The target was a carrier domain-containing protein from Mycobacteriales. Its binding site was largely helical, a hydrophobic patch accompanied by several acidic side chains and a few basic ones.

Target sequence: MNPAEFHELVVDETSLAIAVDDLKTPLDELPGWDSVYMLKLITAIEQRTGKPVSVSALLDARSLDDVRQAVAA

The binder was a nanobody (VHH) with this starting sequence: QVQLVESGGGLVQPGGSLRLSCAASGFTFSSAAMTWVRQAPGKGPEWIAVISDGGGTTRTDSTKGRFTISRDNAKNTLYLQMTSLKPEDTALYYCAKLRRSSEPKSYRGPGTQVTVSS

Folding the sequences together gives this model.
């Protein structure tokens, strides 16, 4: 999933007002980010790709781009 | 040093209930987002539920609302209340602390076994 597609998925699931460049912002610094959104993203990613996402990669993610890359791997 | 130790697992009959506990130490528990993960034999890990430092929760649809995550910040303890247990819930259940950008990694406990069988 490329960055533009992933950004659209994030906005759709979370309604965050973020730009594509914000995918690299540390989650601790991302305005409006809440750790509970991670489960919503996992569900949406698995539905779109048909593949499970690595739990360890998601627990270790520092940014949404880390989450996107965990799916691409 | 971060430590997470789960307890409360065991053998239970279908339809039964269990409350799992996760005792936390070595970090400011009230400031951490916490989660429960399970791993069934021969399967990959499954993320069950998340509770934020503010107390907001989300849980996986796969448990169909039967599991509830909660926390007691005064006791540095995370909980998972499981009800209407089914054989498919048989797994190793472990708690985890989500990574902050300032930390080298996330942390997890060794887990507690839950076995649902008649």
């Amino acid at each position: 999933m490329n960055p533009a597609e992933f950004h659209e998925l994030v906005v759709d699931e979370t309604s965050l007002a973020i730009a594509v460049d914000d995918l690299k912002t540390p989650l601790d610094e991302l305005p409006g980010w809440d750790s509970v959104y991670m489960l919503k993203l996992i569900t949406a990613i698995e539905q779109r790709t048909g593949k499970p996402v690595s739990v360890s990669a998601l627990l270790d993610a520092r940014s949404l781009d880390d989450v996107r890359q965990a799916v691409a791997a | 040093q971060v430590q997470l130790v789960e307890s409360g697992g065991g053998l239970v009959q279908p339809g039964g209930s269990l409350r799992l506990s996760c005792a936390a130490s070595g970090f400011t528990f009230s400031s951490a987002a916490m989660t429960w993960v399970r791993q069934a034999p021969g399967k990959g890990p499954e993320w069950i539920a998340v509770i934020s430092d503010g107390g907001g929760t989300t849980r996986t649809d796969s448990t169909k609302g039967r599991f509830t995550i909660s926390r007691d910040n005064a006791k540095n303890t995370l909980y998972l209340q499981m009800t209407s247990l089914k054989p498919e819930d048989t797994a190793l259940y472990y708690c985890a602390k989500l990574r902050r950008s300032s930390e080298p990694k996330s942390y997890r406990g060794p887990g507690t076994q839950v076995t649902v069988s008649s």

All structures and outcomes below came from computation, and none was checked by experiment. Residues are numbered sequentially along each chain, not by an antibody scheme.

At the start, binder framework residues V37 and P45 lay against target V55, while binder W47 covered target M38, L39, I42, L58 and L59. CDR2 met the target around V36 and L39, and CDR3 reached D28, L59, D60 and R62. Each mutant was made from, and compared with, the best design so far, called the parent.

## Mutant 1: S101->D

Binder S101, in CDR3, rested against target D28 and hydrogen-bonded to it through both side chain and backbone. Aspartate was predicted to be tolerated, with no real change in rank, and the parent was kept. D101 retained the backbone bond and touched target P26, but lost the side-chain bond and brought its negative charge near target E29. Binder T58 gained a hydrogen bond to the target V36 backbone. Gains and costs probably cancelled.

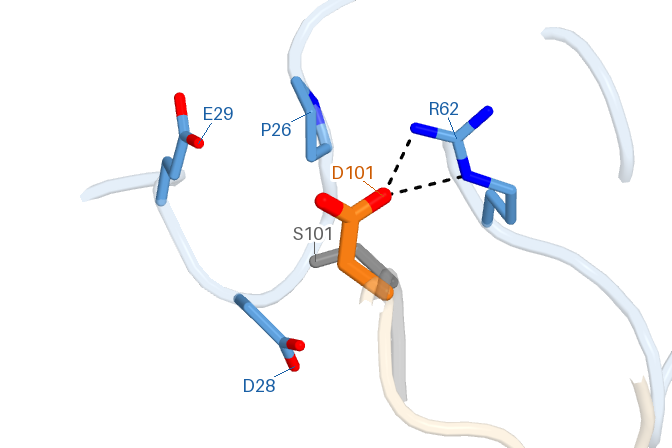
S101->D beside target P26, D28, E29 and R62, with the old side chain gray, the new one orange and target residues blue. The close-ups each come from a single predicted structure, whose polar contacts are dashed; only those that persist from model to model count as bonds in the text.

## Mutant 2: S52->F and K105->D

Binder S52, in CDR2, only grazed target D34, S35 and V36, and K105, in CDR3, scarcely reached target D60. The double mutant ranked far lower and was discarded. No reliable complex could be modelled. Phenylalanine may have been too bulky, or aspartate may have been repelled by D60, but the two effects could not be separated.

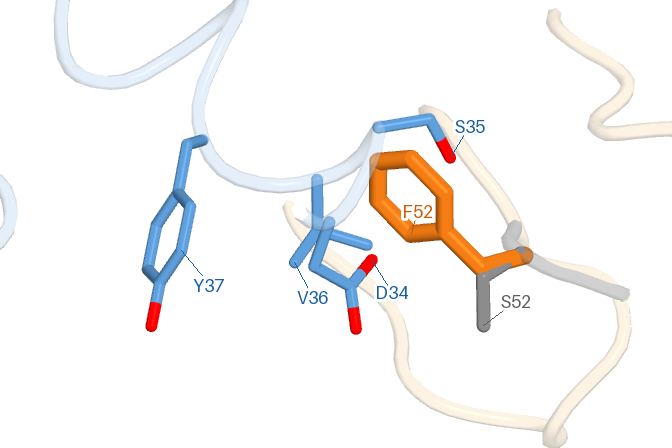
S52->F laid onto the parent's pose, with target D34, S35, V36 and Y37.

## Mutant 3: L98->F

In CDR3, binder L98 leaned on target L59 alone. Phenylalanine gave a better predicted binder, which became the parent. The ring reached target S35 and M38 as well as L59, although binder A96 lost its contact with L59. The larger side chain probably filled hydrophobic space that leucine had left open.

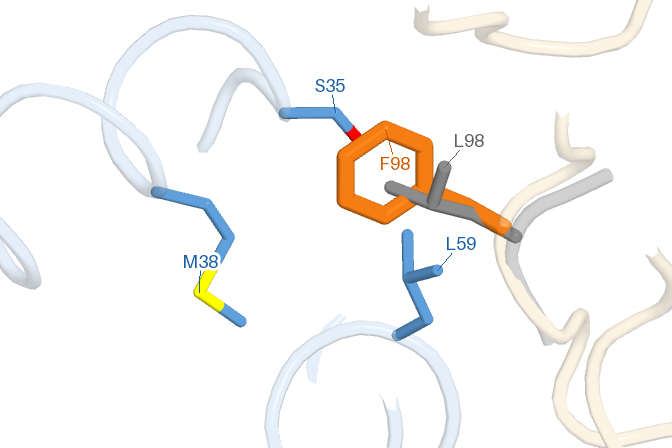
L98->F with target S35, M38 and L59.

## Mutant 4: S52->T

Binder S52 made only glancing contact with target D34 and V36. The threonine mutant underperformed in silico and was dropped. T52 sat against both residues, and binder A96 regained target L59, so lost contacts did not explain the result. Possibly the branched side chain crowded the D34 carboxylate without offering it a hydrogen bond.

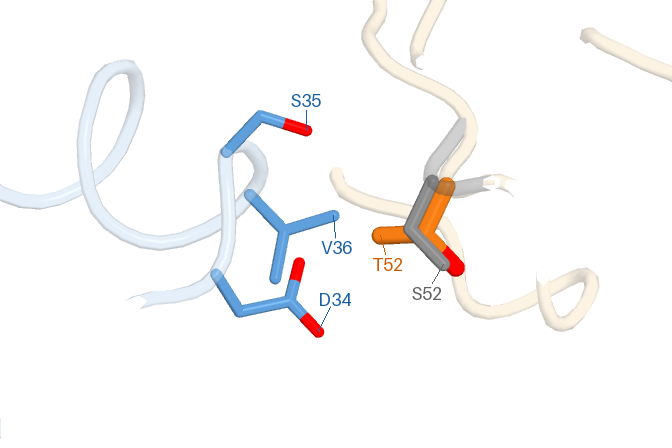
S52->T with target D34, S35 and V36.

## Mutant 5: T58->R and S106->R

Binder T58, in CDR2, touched target L39. S106, in CDR3, lay against target L59 and D60, hydrogen-bonding to D60 through side chain and backbone. Together the arginines were predicted to be strongly damaging, and neither was kept.

R58 contacted target V36, L39 and K40. R106 reached target S56 and exchanged its side-chain hydrogen bond for a salt bridge with D60, while binder R100 gained one with target D28. These additions did not account for the fall. A positive charge near K40 or crowding at position 106 might have, but neither mutation was tested alone.

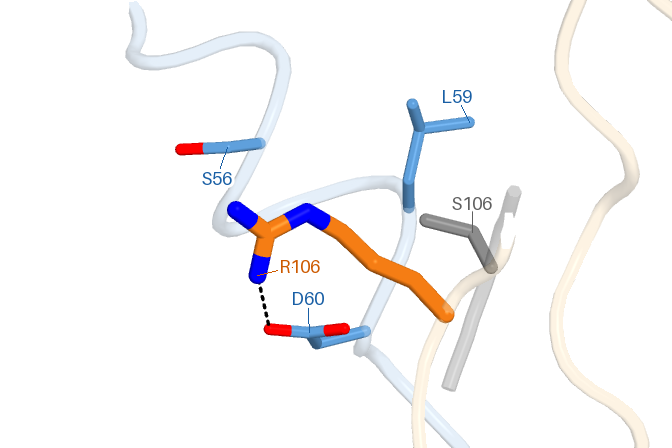
S106->R with target S56, L59 and D60.

## Mutant 6: R99->E

Binder R99, in CDR3, formed a backbone-to-backbone hydrogen bond with target L59, bonded to the D60 backbone, and lay against D60 and the like-charged R62. Glutamate made a far poorer predicted binder, so R99 stayed. The mutant could not be placed on the target with confidence. Any attraction to R62 may have been outweighed by repulsion from D60 and the loss of arginine's contacts.

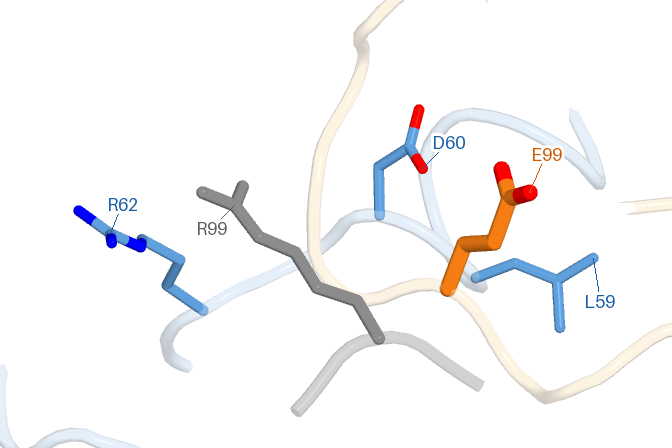
R99->E laid onto the parent's pose, with target L59, D60 and R62.

## Mutant 7: S52->N

The parent's S52 still just brushed target D34 and V36. With asparagine the design ranked higher, and the mutation was carried forward. N52 settled against both residues and hydrogen-bonded to D34. Since threonine had also touched both, the likely advantage was an amide able to reach and satisfy the aspartate.

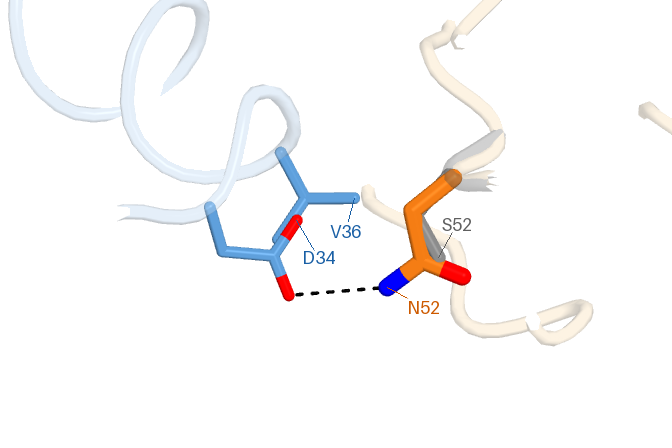
S52->N with target D34 and V36.

## Mutant 8: S106->V

Binder S106 touched target L59 and held D60 through side-chain and backbone hydrogen bonds. Valine was predicted to be damaging and was rejected. V106 kept only the L59 contact. Binder R99 lost its backbone bond to L59, and new interactions, including a salt bridge from R99 to D60, did not compensate. The small hydroxyl side chain probably helped seat this stretch of CDR3.

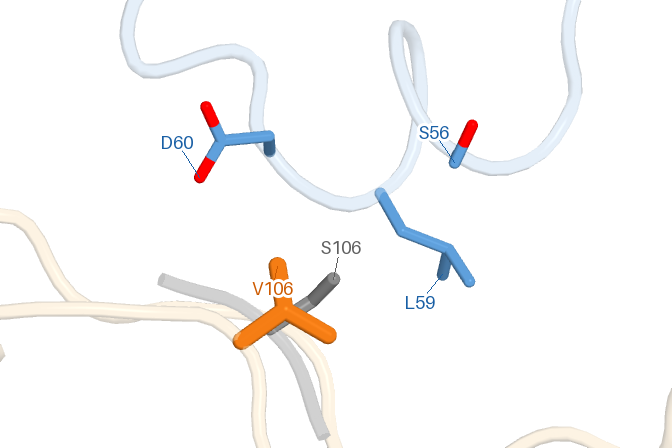
S106->V with target S56, L59 and D60.

## Mutant 9: T58->L

In this parent, binder T58 rested on target V36 and L39. The leucine mutant outperformed it in silico and took its place. Binder L58 kept both contacts and extended to target K40, although binder N52 slipped off V36. A longer, uncharged side chain probably suited these hydrophobic residues and the aliphatic stem of the lysine.

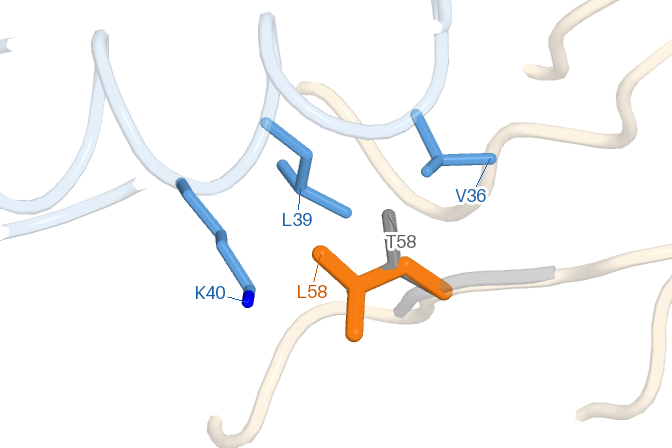
T58->L with target V36, L39 and K40.

## Mutant 10: F98->L

Binder F98 spanned target S35, M38 and L59. The reversion to leucine ranked lower, so phenylalanine remained. L98 touched only L59, binder N52 no longer packed against target D34, and a salt bridge that the parent made between binder R100 and target D28 disappeared. The result agreed with mutant 3 in suggesting that the reach to S35 and M38 mattered.

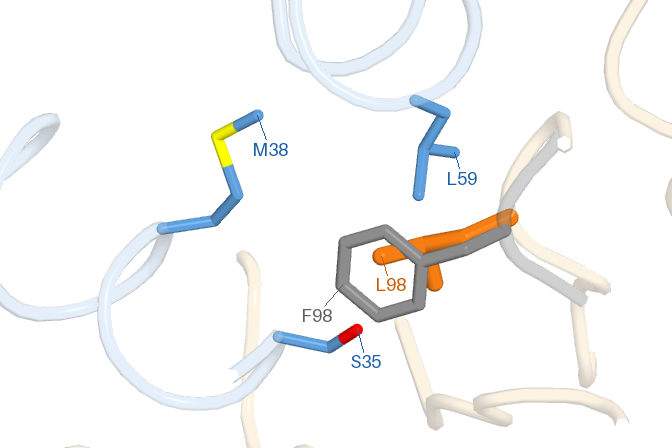
F98->L with target S35, M38 and L59.

## Mutant 11: F98->P

Proline replaced the binder ring that covered target S35, M38 and L59. This mutant was a poorer predicted binder and was set aside. P98 retained only L59, and new contacts from binder V50 and A96 did not make up the difference. Short reach was again a likely cause, perhaps compounded by proline's constraint on the backbone.

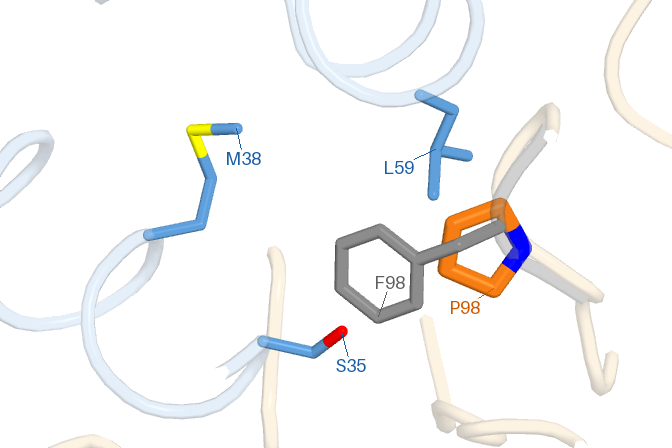
F98->P with target S35, M38 and L59.

## Mutant 12: V50->I

Binder V50, in CDR2, sat against target S35 and V36. Isoleucine ranked about level, and the parent was unchanged. I50 kept V36 and traded S35 for M38 and L39, apparently an even exchange. The salt bridge from binder R100 to target D28 was lost here too, suggesting that it contributed little.

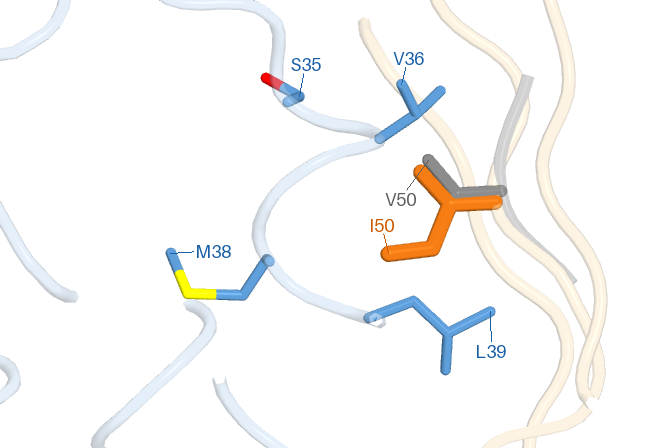
V50->I with target S35, V36, M38 and L39.

## Mutant 13: F98->Q

Glutamine put a polar amide where binder F98 had met target S35, M38 and L59. It underperformed in silico and was not retained. Q98 contacted just L59, and among other shifts binder W47 lost target I42. A polar group was probably a poor substitute for the ring on this largely nonpolar surface.

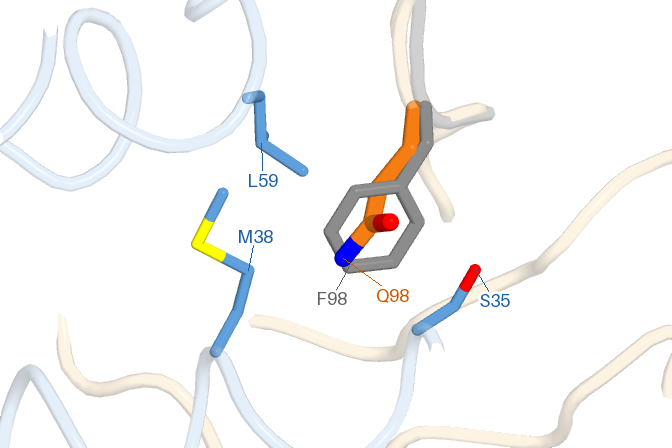
F98->Q with target S35, M38 and L59.

## Mutant 14: F98->W

Tryptophan enlarged the binder's aromatic group facing target S35, M38 and L59. The mutation was predicted to be severely damaging, and the parent stood. W98 preserved those contacts and added target L58, but binder W47 lost target M38. The larger ring may have overfilled the space and disturbed the framework's packing.

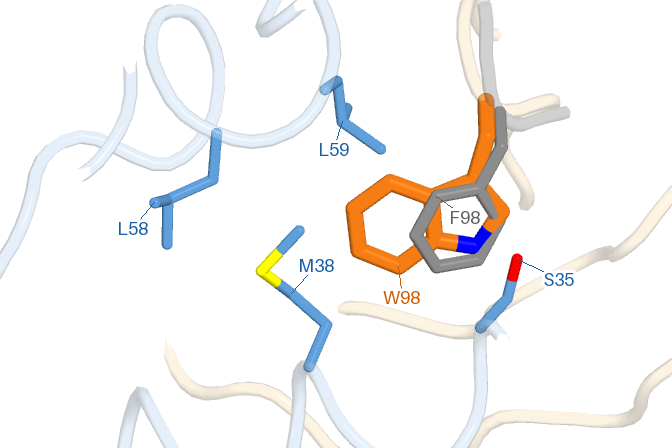
F98->W with target S35, M38, L58 and L59.

## Mutant 15: F98->I

Binder F98, lying across target S35, M38 and L59, was changed to isoleucine. The design ranked far below the parent and was discarded. I98 only skimmed S35 and L59, binder R99 lost its backbone bond to L59, and binder S106 lost its packing against target D60. Branching next to the backbone may have displaced the loop as well as leaving the patch uncovered.

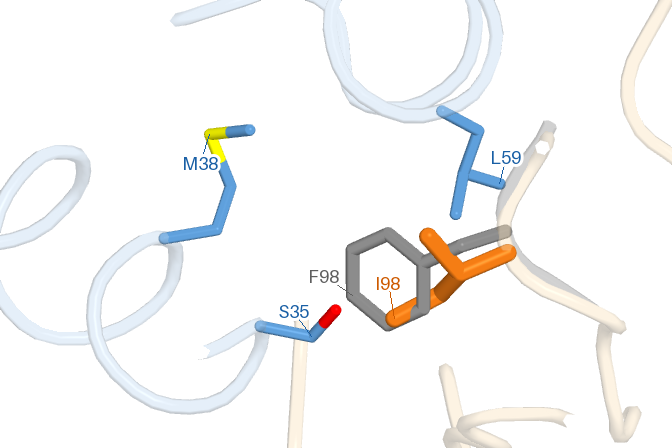
F98->I with target S35, M38 and L59.

## Mutant 16: F98->M

A flexible methionine replaced binder F98 against target S35, M38 and L59. It was predicted to be tolerated, ranking about the same, and F98 was kept. M98 gave up L59 but held S35 and M38. Leucine, proline and glutamine had done the reverse and ranked lower, so S35 and M38 appeared to be the more valuable partners.

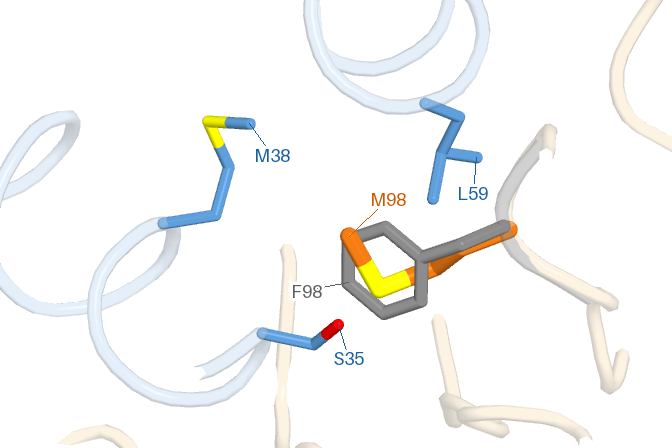
F98->M with target S35, M38 and L59.

## Mutant 17: S101->R and K105->R

Binder S101 was hydrogen-bonded to target D28, while K105 hardly met target D60. The pair of mutations was predicted to be advantageous, and both entered the parent. R101 lay against target P26 and formed salt bridges with D28 and E29, as binder R100 lost its bridge to D28. R105 remained at the margin of D60. Charge pairing by R101 was the more plausible explanation, though no single mutant isolated it.

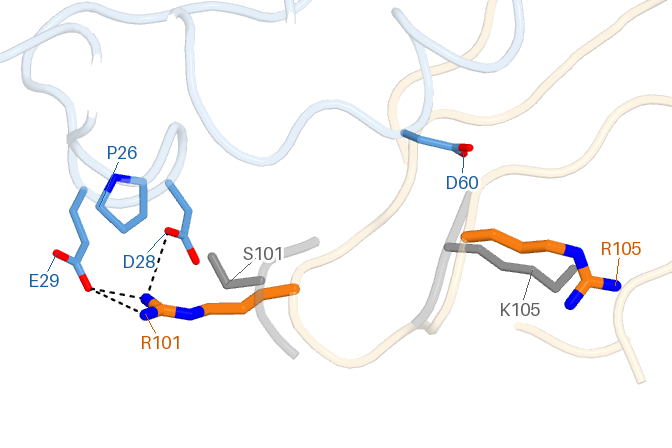
S101->R and K105->R with target P26, D28, E29 and D60.

## Mutant 18: N52->P

Binder N52 touched target D34 and hydrogen-bonded to it. The proline mutant underperformed badly in silico, and asparagine was retained. P52 contacted target D34 and V36 without a hydrogen bond, and binder R101 exchanged its salt bridge with target D28 for a backbone hydrogen bond. Removing the donor and stiffening CDR2 probably both contributed.

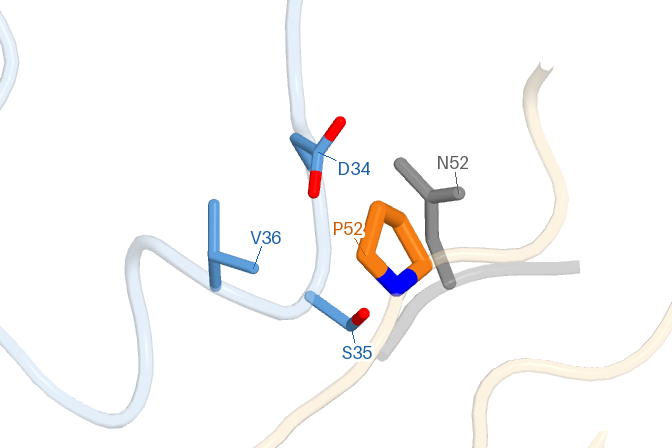
N52->P with target D34, S35 and V36.

## The final design

The best design was mutant 17, which carried S52->N, T58->L, L98->F, S101->R and K105->R. It was a far better predicted binder than the starting nanobody, and its interface was modelled with confidence.

Final sequence: QVQLVESGGGLVQPGGSLRLSCAASGFTFSSAAMTWVRQAPGKGPEWIAVINDGGGTLRTDSTKGRFTISRDNAKNTLYLQMTSLKPEDTALYYCAKFRRRSEPRSYRGPGTQVTVSS

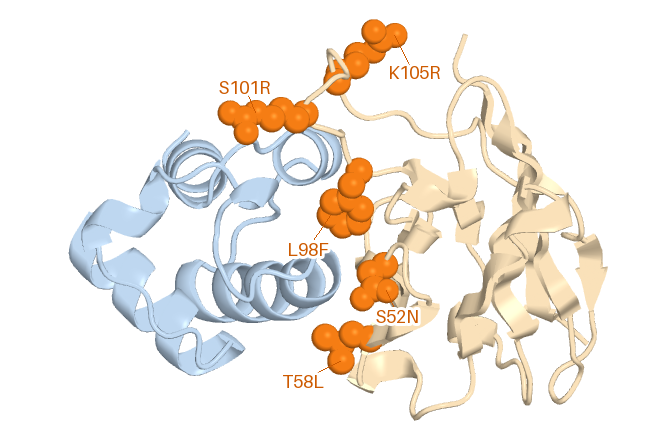
The final complex, with the target pale blue, the binder pale orange and the side chains that differ from the start as orange spheres.

## What the predictions favored

The predictions favored a hydrophobic center of well-matched size. Binder V37, P45 and W47 supplied the framework's share, though they were never varied. Position 98 did best with phenylalanine or methionine reaching target S35 and M38. Leucine at binder position 58 suited target V36, L39 and K40, and position 50 accepted valine or isoleucine.

Around that center, the models favored partners for the target's acidic residues: binder N52 for D34, and binder S106 and R99 for D60, with R99 also bonded to the target L59 backbone. Arginine at 101, facing target D28 and E29, was favored in combination with R105.

The choices to avoid were shorter, polar, beta-branched or oversized residues at 98, threonine or proline at 52, valine at 106 and glutamate at 99, along with the pairs F52 with D105 and R58 with R106. Extra contacts and salt bridges did not by themselves improve predicted binding, which seemed to depend on each side chain fitting without disturbing its neighbors.